How can a small protein grip a surface that mixes oily side chains, charged groups and the backbone of a strand? Covering nonpolar groups is favorable, but polar groups that lose their water need new partners. That is the problem facing an 89-residue minibinder against a nucleotide-binding universal stress protein of the UspA family, from Halobacteria.

Target sequence: MVIVAAVDDTTDVDSVSEGRTLAGAFNEELHVVHVRDREEVEAASGGTETVLEGAESDAADIASEVTDDFVPVGRIGDPAQELVSYTNSIDARYLVVGGRKQTPIGKALFGSVTQSVLLSTEIPVVTVPAE

Starting binder: QNSSKSGPLFVNIFPDKKRKKLGIQVIRAVTRSSATAWIDLDDDAPEKIEVEVDGEKLTVEFLDPGIPDPIAKNKLTREELRKLLEAYR

Predicted complex (target, then binder):
């Protein structure tokens, strides 16, 4: 099985760090996934392949701030759909996502992508606090 | 989550290192309601937790691995919970 961490930008380095911790605890690989919007293919002179390589490079750039030990993955499409699809395809143990806020009464708040993932995937999700 | 006819329950794990606790949040997708059980990182992994969602008491059991059930695949085993607690201690 594999630990998957989803990243969007450099504020998600904590998600990578959490994912690395879990991957170590379960003696599994860490995959770091970044999903680019399909509209970027239309804007890119190199088409789909260029956008996929860019997404993979984005994931690698973010993850390398934390660790050398990961597999970078680039996807194109709707972030929630692509994350659920990818985690199913590799039989992921956990999906790590960021952006969790906790209210004074203890209720968690999530961004729209994270909430969509939580309602779409049957594997456990690990949510990392927002700074 | 062993039936396509019932509303699934989702499990969200959130460590709280400052409080030395692990949160297990149970989410009912149909109502988007949730409740969190808190486990002390220094405690042994419980066999089950009880939470209240939509006024209904729910029991979530953390089974040890042993009997495969592909349709009702348990998302979090007790052995996994032990490893999570150890990882965040």
């Amino acid at each position: 099985m594999v630990i998957v961490a989803a990243v969007d930008d450099t504020t998600d380095v904590d998600s990578v760090s959490e994912g690395r911790t879990l991957a170590g605890a379960f003696n599994e690989e860490l995959h770091v996934v970044h999903v680019r919007d399909r509209e970027e293919v239309e804007a890119a002179s190199g088409g789909t392949e260029t956008v996929l390589e860019g997404a993979e490079s984005d994931a690698a750039d973010i993850a390398s701030e934390v660790t050398d030990d990961f597999v970078p993955v680039g996807r194109i499409g709707d972030p929630a759909q692509e994350l659920v699809s990818y985690t199913n395809s590799i039989d992921a143990r956990y999906l790590v996502v960021g952006g969790r806020k906790q209210t004074p009464i203890g209720k968690a708040l999530f961004g729209s992508v994270t909430q969509s993932v939580l309602l779409s995937t049957e594997i456990p999700v690990v949510t990392v606090p927002a700074e | 989550q062993n039936s396509s006819k019932s509303g699934p329950l989702f499990v969200n794990i959130f460590p709280d290192k400052k409080r030395k606790k692990l949160g297990i949040q149970v989410i009912r997708a149909v109502t988007r309601s949730s409740a969190t059980a808190w486990i002390d990182l220094d405690d042994d992994a419980p066999e089950k937790i009880e939470v209240e969602v939509d006024g209904e008491k729910l029991t979530v059991e953390f089974l040890d691995p042993g009997i495969p059930d592909p349709i009702a695949k348990n998302k979090l085993t007790r052995e996994e919970l032990r490893k999570l607690l150890e990882a965040y201690r």

All structures and binding outcomes here are computational estimates, and none has been measured. Each variant is compared with the baseline, the best design so far. Residues belong to the binder unless assigned to the target.

## Variant 1: P15I

What does P15I do in the binder's first strand?

Result: Predicted binding is about the same, and the baseline stays. Proline only grazes target E18, R100, V126 and T127, and isoleucine is similarly peripheral, brushing target V126, T127 and P129.

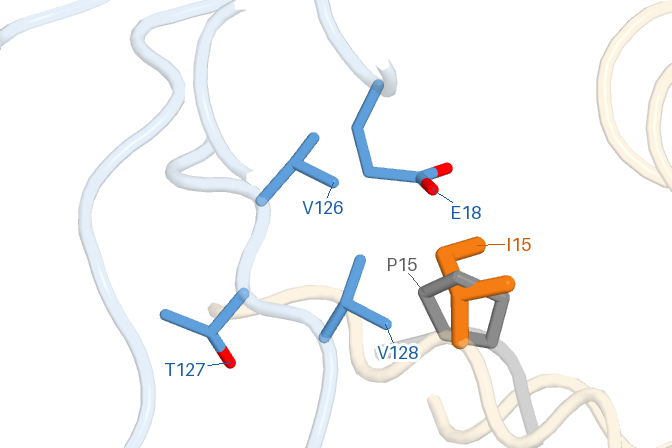
P15I, with the old side chain gray, the new one orange, and target E18, V126, T127 and V128 blue. Dashes in these pictures mark polar contacts in a single prediction; the text goes by what most predictions agree on, which may be fewer bonds.

## Variant 2: F10R

What follows when F10R puts a charged side chain on the same strand?

Result: This is expected to be a far stronger binder, and it becomes the baseline. Arginine keeps phenylalanine's contacts with target L118 and L119, adds target T121, and hydrogen-bonds to the backbone of the latter two. Its long stem probably serves the leucines while its tip satisfies backbone carbonyls at the helix end.

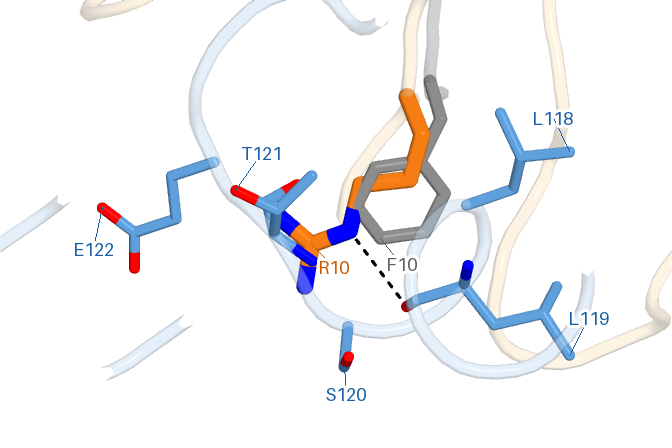
F10R beside target L118, L119 and T121.

## Variant 3: D16P + Y88S

How does the binder fare with D16P + Y88S?

Result: It is far less likely to bind, by the model. In the baseline, helix residue Y88 lies against target E18 and L22 and hydrogen-bonds to that glutamate, while strand residue D16 has no steady contact. The variant cannot be placed reliably on the target, and either change could be responsible.

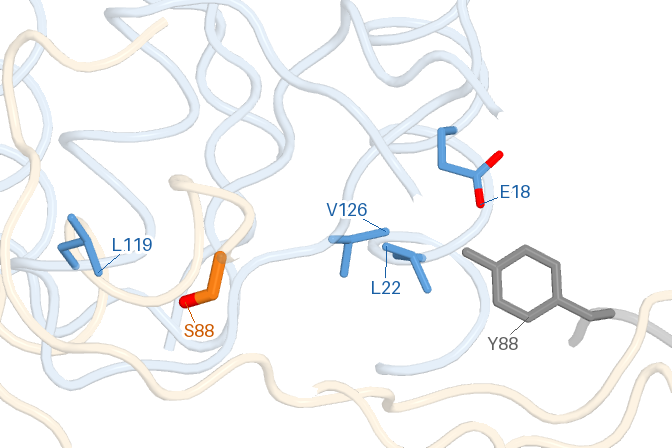
Y88S near target E18 and L22, with the variant laid onto the baseline's pose.

## Variant 4: I27V + E80L

What comes of I27V + E80L, in the second strand and the helix?

Result: The pair is expected to hurt. The shorter V27 loses isoleucine's contact with target L118. L80 still meets target F26 but gives up glutamate's salt bridge to target R93 and hydrogen bond to target Y94. New contacts elsewhere, including a salt bridge from K75 to target D91, apparently do not compensate.

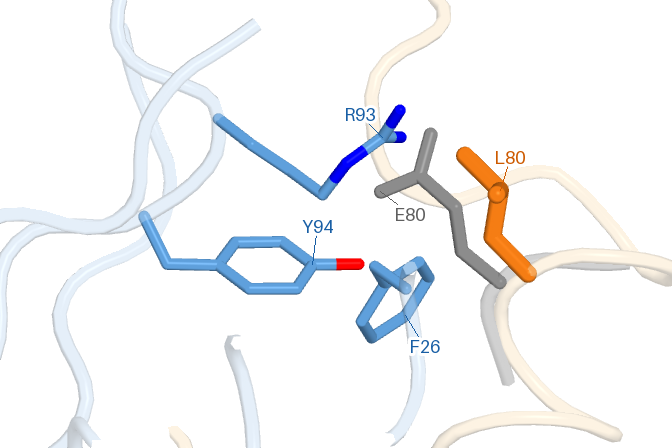
E80L with target F26, R93 and Y94.

## Variant 5: R10L

How does the branched hydrocarbon of R10L compare with arginine?

Result: A much weaker binder is expected. Leucine retains only the contact with target L119. It lacks arginine's reach and side-chain hydrogen bonds, which probably explains the drop.

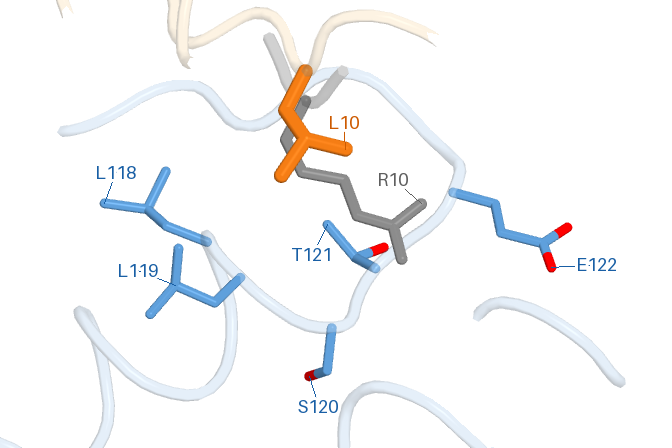
R10L beside target L118, L119 and T121.

## Variant 6: R10Y

What about R10Y, which offers a ring and a hydroxyl?

Result: This change is expected to hurt greatly. Tyrosine reaches target L119 and T121 but bonds to neither backbone, and it loses target L118. Reach alone seems insufficient.

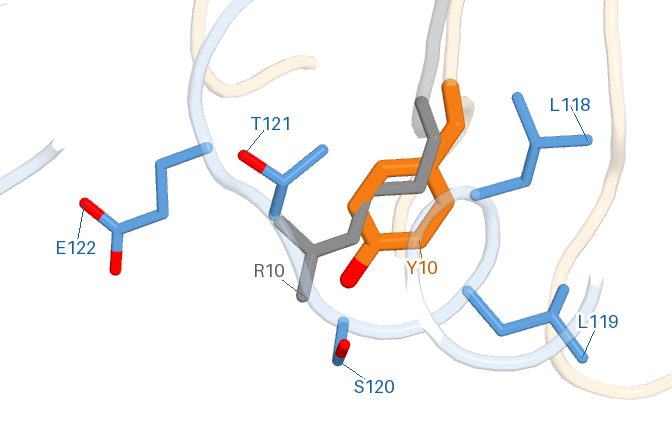
R10Y alongside target residues L118 through E122.

## Variant 7: N12D + I13L

How does the first strand respond to N12D + I13L?

Result: By the model, binding becomes far less likely. N12 sits against target L118 and T127, hydrogen-bonding to the threonine's side chain and backbone, whereas D12 only skims target V125. L13 preserves isoleucine's backbone bonds to target V125 and T127 and its contact with target V126. Losing the amide is the likelier cause, though it is not tested alone.

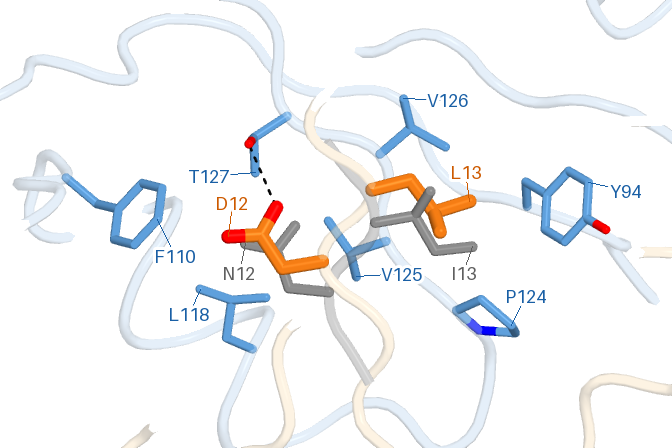
N12D + I13L with target L118, V125, V126 and T127.

## Variant 8: I13Y + K83I

What is the effect of I13Y + K83I, in strand and helix?

Result: The variant is expected to bind much more weakly. Y13 keeps the backbone pairing but loses target V126, while I83 adds target A25 to lysine's contact with target F26. Elsewhere, V11 loses its backbone bond to target V125, and target Y94 loses its hydrogen bond with E80 and contact with L84, suggesting a wider disturbance.

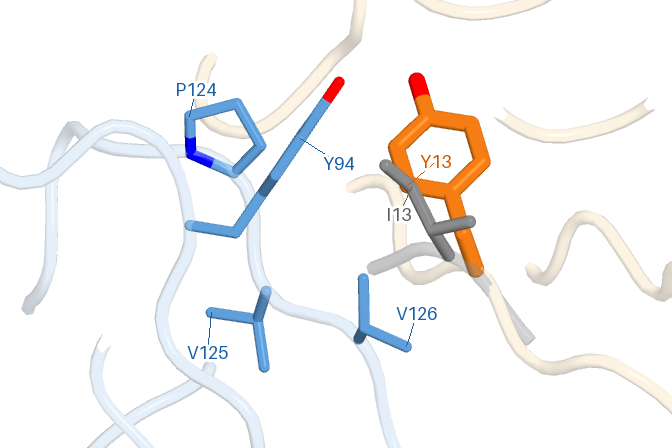
I13Y among target Y94, P124, V125 and V126.

## Variant 9: V11I + I71N

Where does V11I + I71N, in strand and loop, leave the design?

Result: The pair is expected to help, and both changes enter the baseline. I11 keeps valine's backbone bond to target V125 and now rests against target P124. Position 71 has no steady target contact either way. The added packing is a plausible reason, but neither change is isolated.

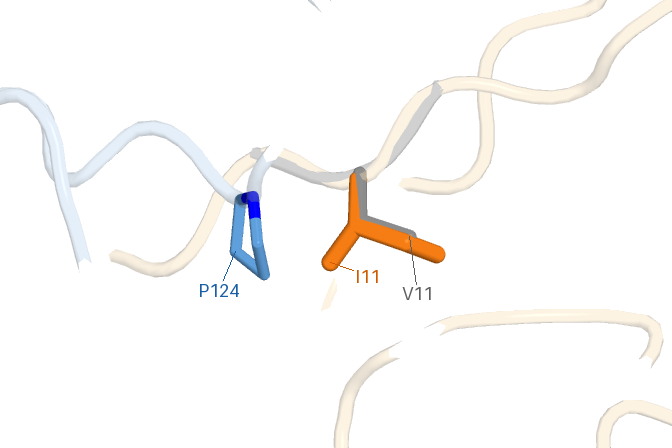
V11I next to target P124.

## Variant 10: I13Y

What does I13Y do by itself?

Result: A weaker binder is expected. Tyrosine keeps the backbone bonds and gains contacts with target Y94, P124 and V126. However, R10 loses target L118, L76 loses target Y94, and L84 loses target F26. The ring may find room at the expense of the surrounding fit.

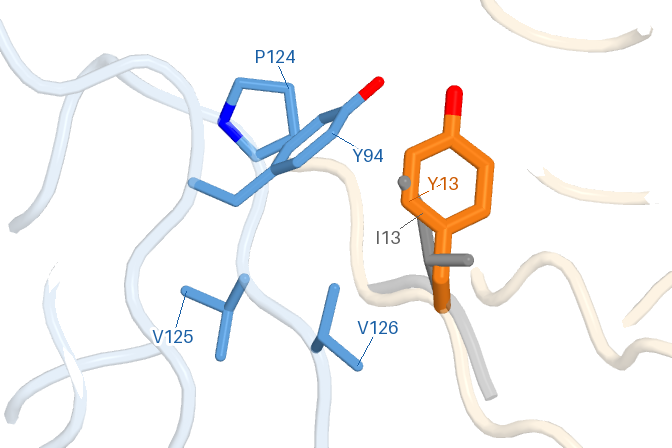
I13Y with target Y94 and P124 through V126.

## Variant 11: R10I + Y88V

How do the branched side chains of R10I + Y88V perform?

Result: The model makes this variant far less likely to bind. I10 touches target L118 and L119 but loses target T121 and arginine's hydrogen bonds. V88 scarcely reaches target E18, giving up tyrosine's hydrogen bond there and its contact with target L22. Both losses may contribute.

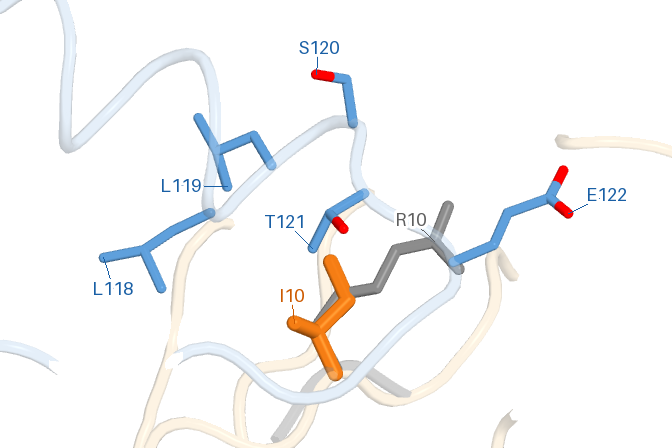
R10I beside target L118, L119 and T121.

## Variant 12: F14I

What happens when F14I replaces a ring in the first strand?

Result: A stronger binder is expected, and F14I joins the baseline. Both side chains lie against target R100, so the contacts differ elsewhere: I13 gains target Y94 and P15 gains target V126, although L84 loses target F26. Isoleucine favors strand geometry and may seat this segment better.

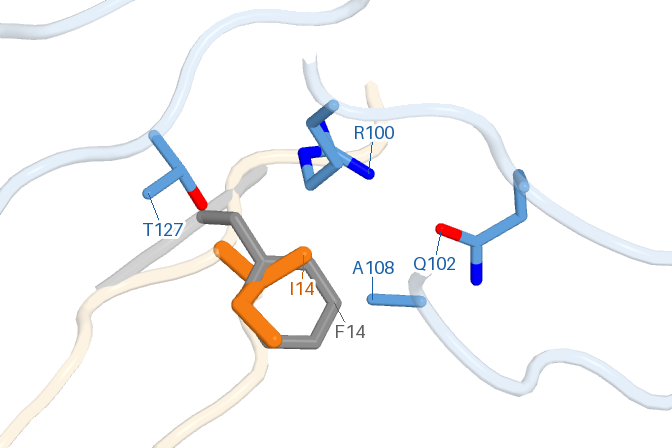
F14I with target R100, Q102, A108 and T127.

## Variant 13: R10Y + P65D

How does R10Y + P65D compare with this baseline?

Result: Together they are expected to hurt. Y10 touches target L119 and S120 but lacks arginine's bonds to the target backbone, consistent with the earlier tyrosine variant. Loop position 65 has no steady contact before or after, so its share is unclear.

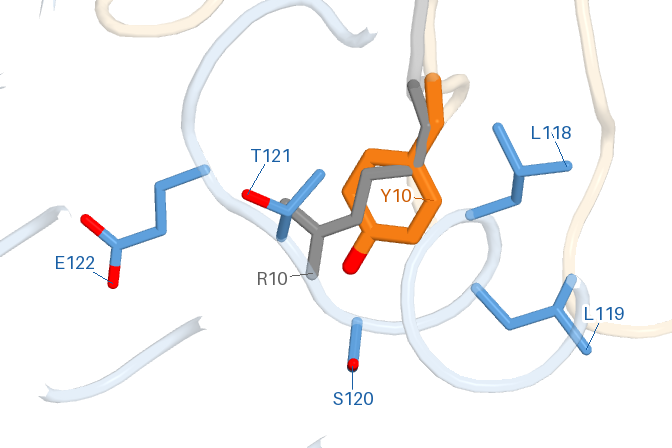
R10Y near target L119, S120 and T121.

## Variant 14: E80V

What does E80V do on the binder's helix?

Result: Binding is less likely, by the model. Valine keeps the contact with target F26 but, like leucine earlier, loses the polar links to target R93 and Y94. L76 again parts from target Y94. This patch appears to reward charge pairing and hydrogen bonding as well as packing.

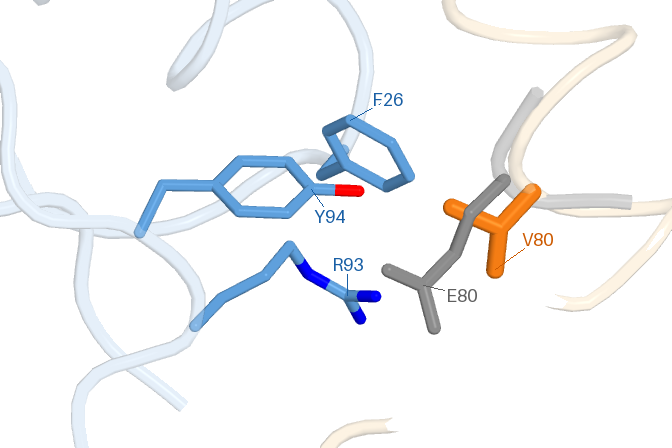
E80V with target F26, R93 and Y94.

## Variant 15: D16P

What is the outcome of D16P alone?

Result: It is expected to hurt severely. D16 has no steady target contact, yet with proline no dependable binding arrangement emerges. Proline restricts the backbone and lacks an amide hydrogen, so it may distort the first strand. This could account for variant 3, leaving the effect of Y88S unresolved.

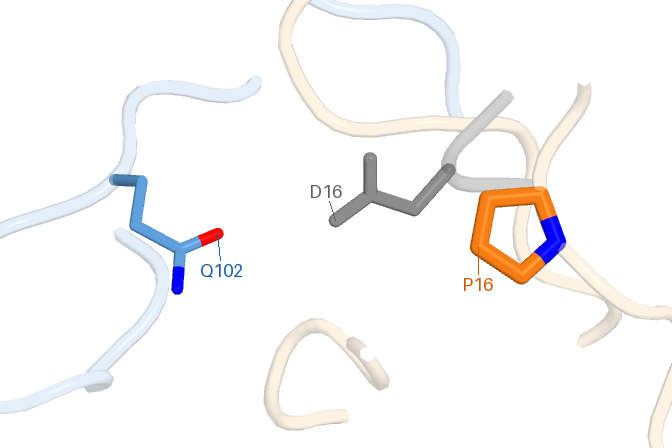
D16P near target Q102.

## Variant 16: P68D

How does the loop change P68D affect the binder?

Result: Expected binding is essentially unchanged, and the baseline stays. Neither proline nor aspartate makes a lasting contact with the target here.

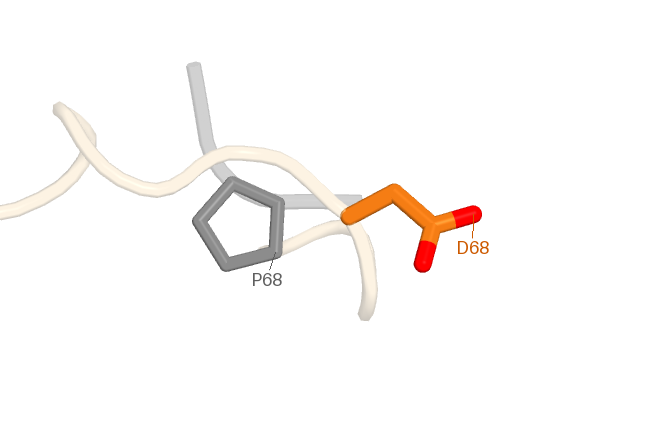
P68D, with the old binder laid onto the new pose and no target residue close enough to draw.

## What the predictions favor

The best design carries F10R + V11I + F14I + I71N and is expected to be a far stronger binder than the start.

Final binder: QNSSKSGPLRINIIPDKKRKKLGIQVIRAVTRSSATAWIDLDDDAPEKIEVEVDGEKLTVEFLDPGIPDPNAKNKLTREELRKLLEAYR

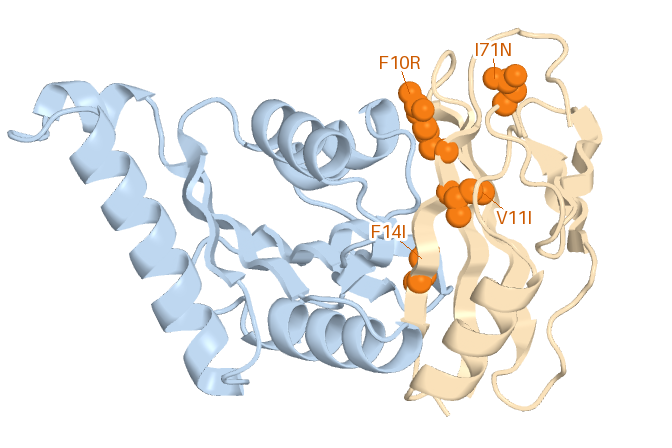
The final complex, with the target pale blue, the binder pale orange and side chains that differ from the start as orange spheres.

The predictions favor a binder strand that pairs with target V125 and T127 through the backbone of positions 11 and 13. Arginine is preferred at 10, where it combines packing with hydrogen bonds to the backbone of target L119 and T121. The best strand has isoleucine at 11, 13 and 14, facing target P124, Y94 and V126, and R100 respectively, with asparagine at 12 bonding to target T127. Nearby, I27 covers target L118.

On the binder's helix, the predictions favor glutamate at 80 for target R93 and Y94. Tyrosine at 88 appears to suit target E18 and L22, though it is only replaced alongside other changes.

By the model, the things to avoid are aliphatic or aromatic replacements for R10, a purely nonpolar side chain at 80, tyrosine at 13, proline at 16 and probably aspartate at 12.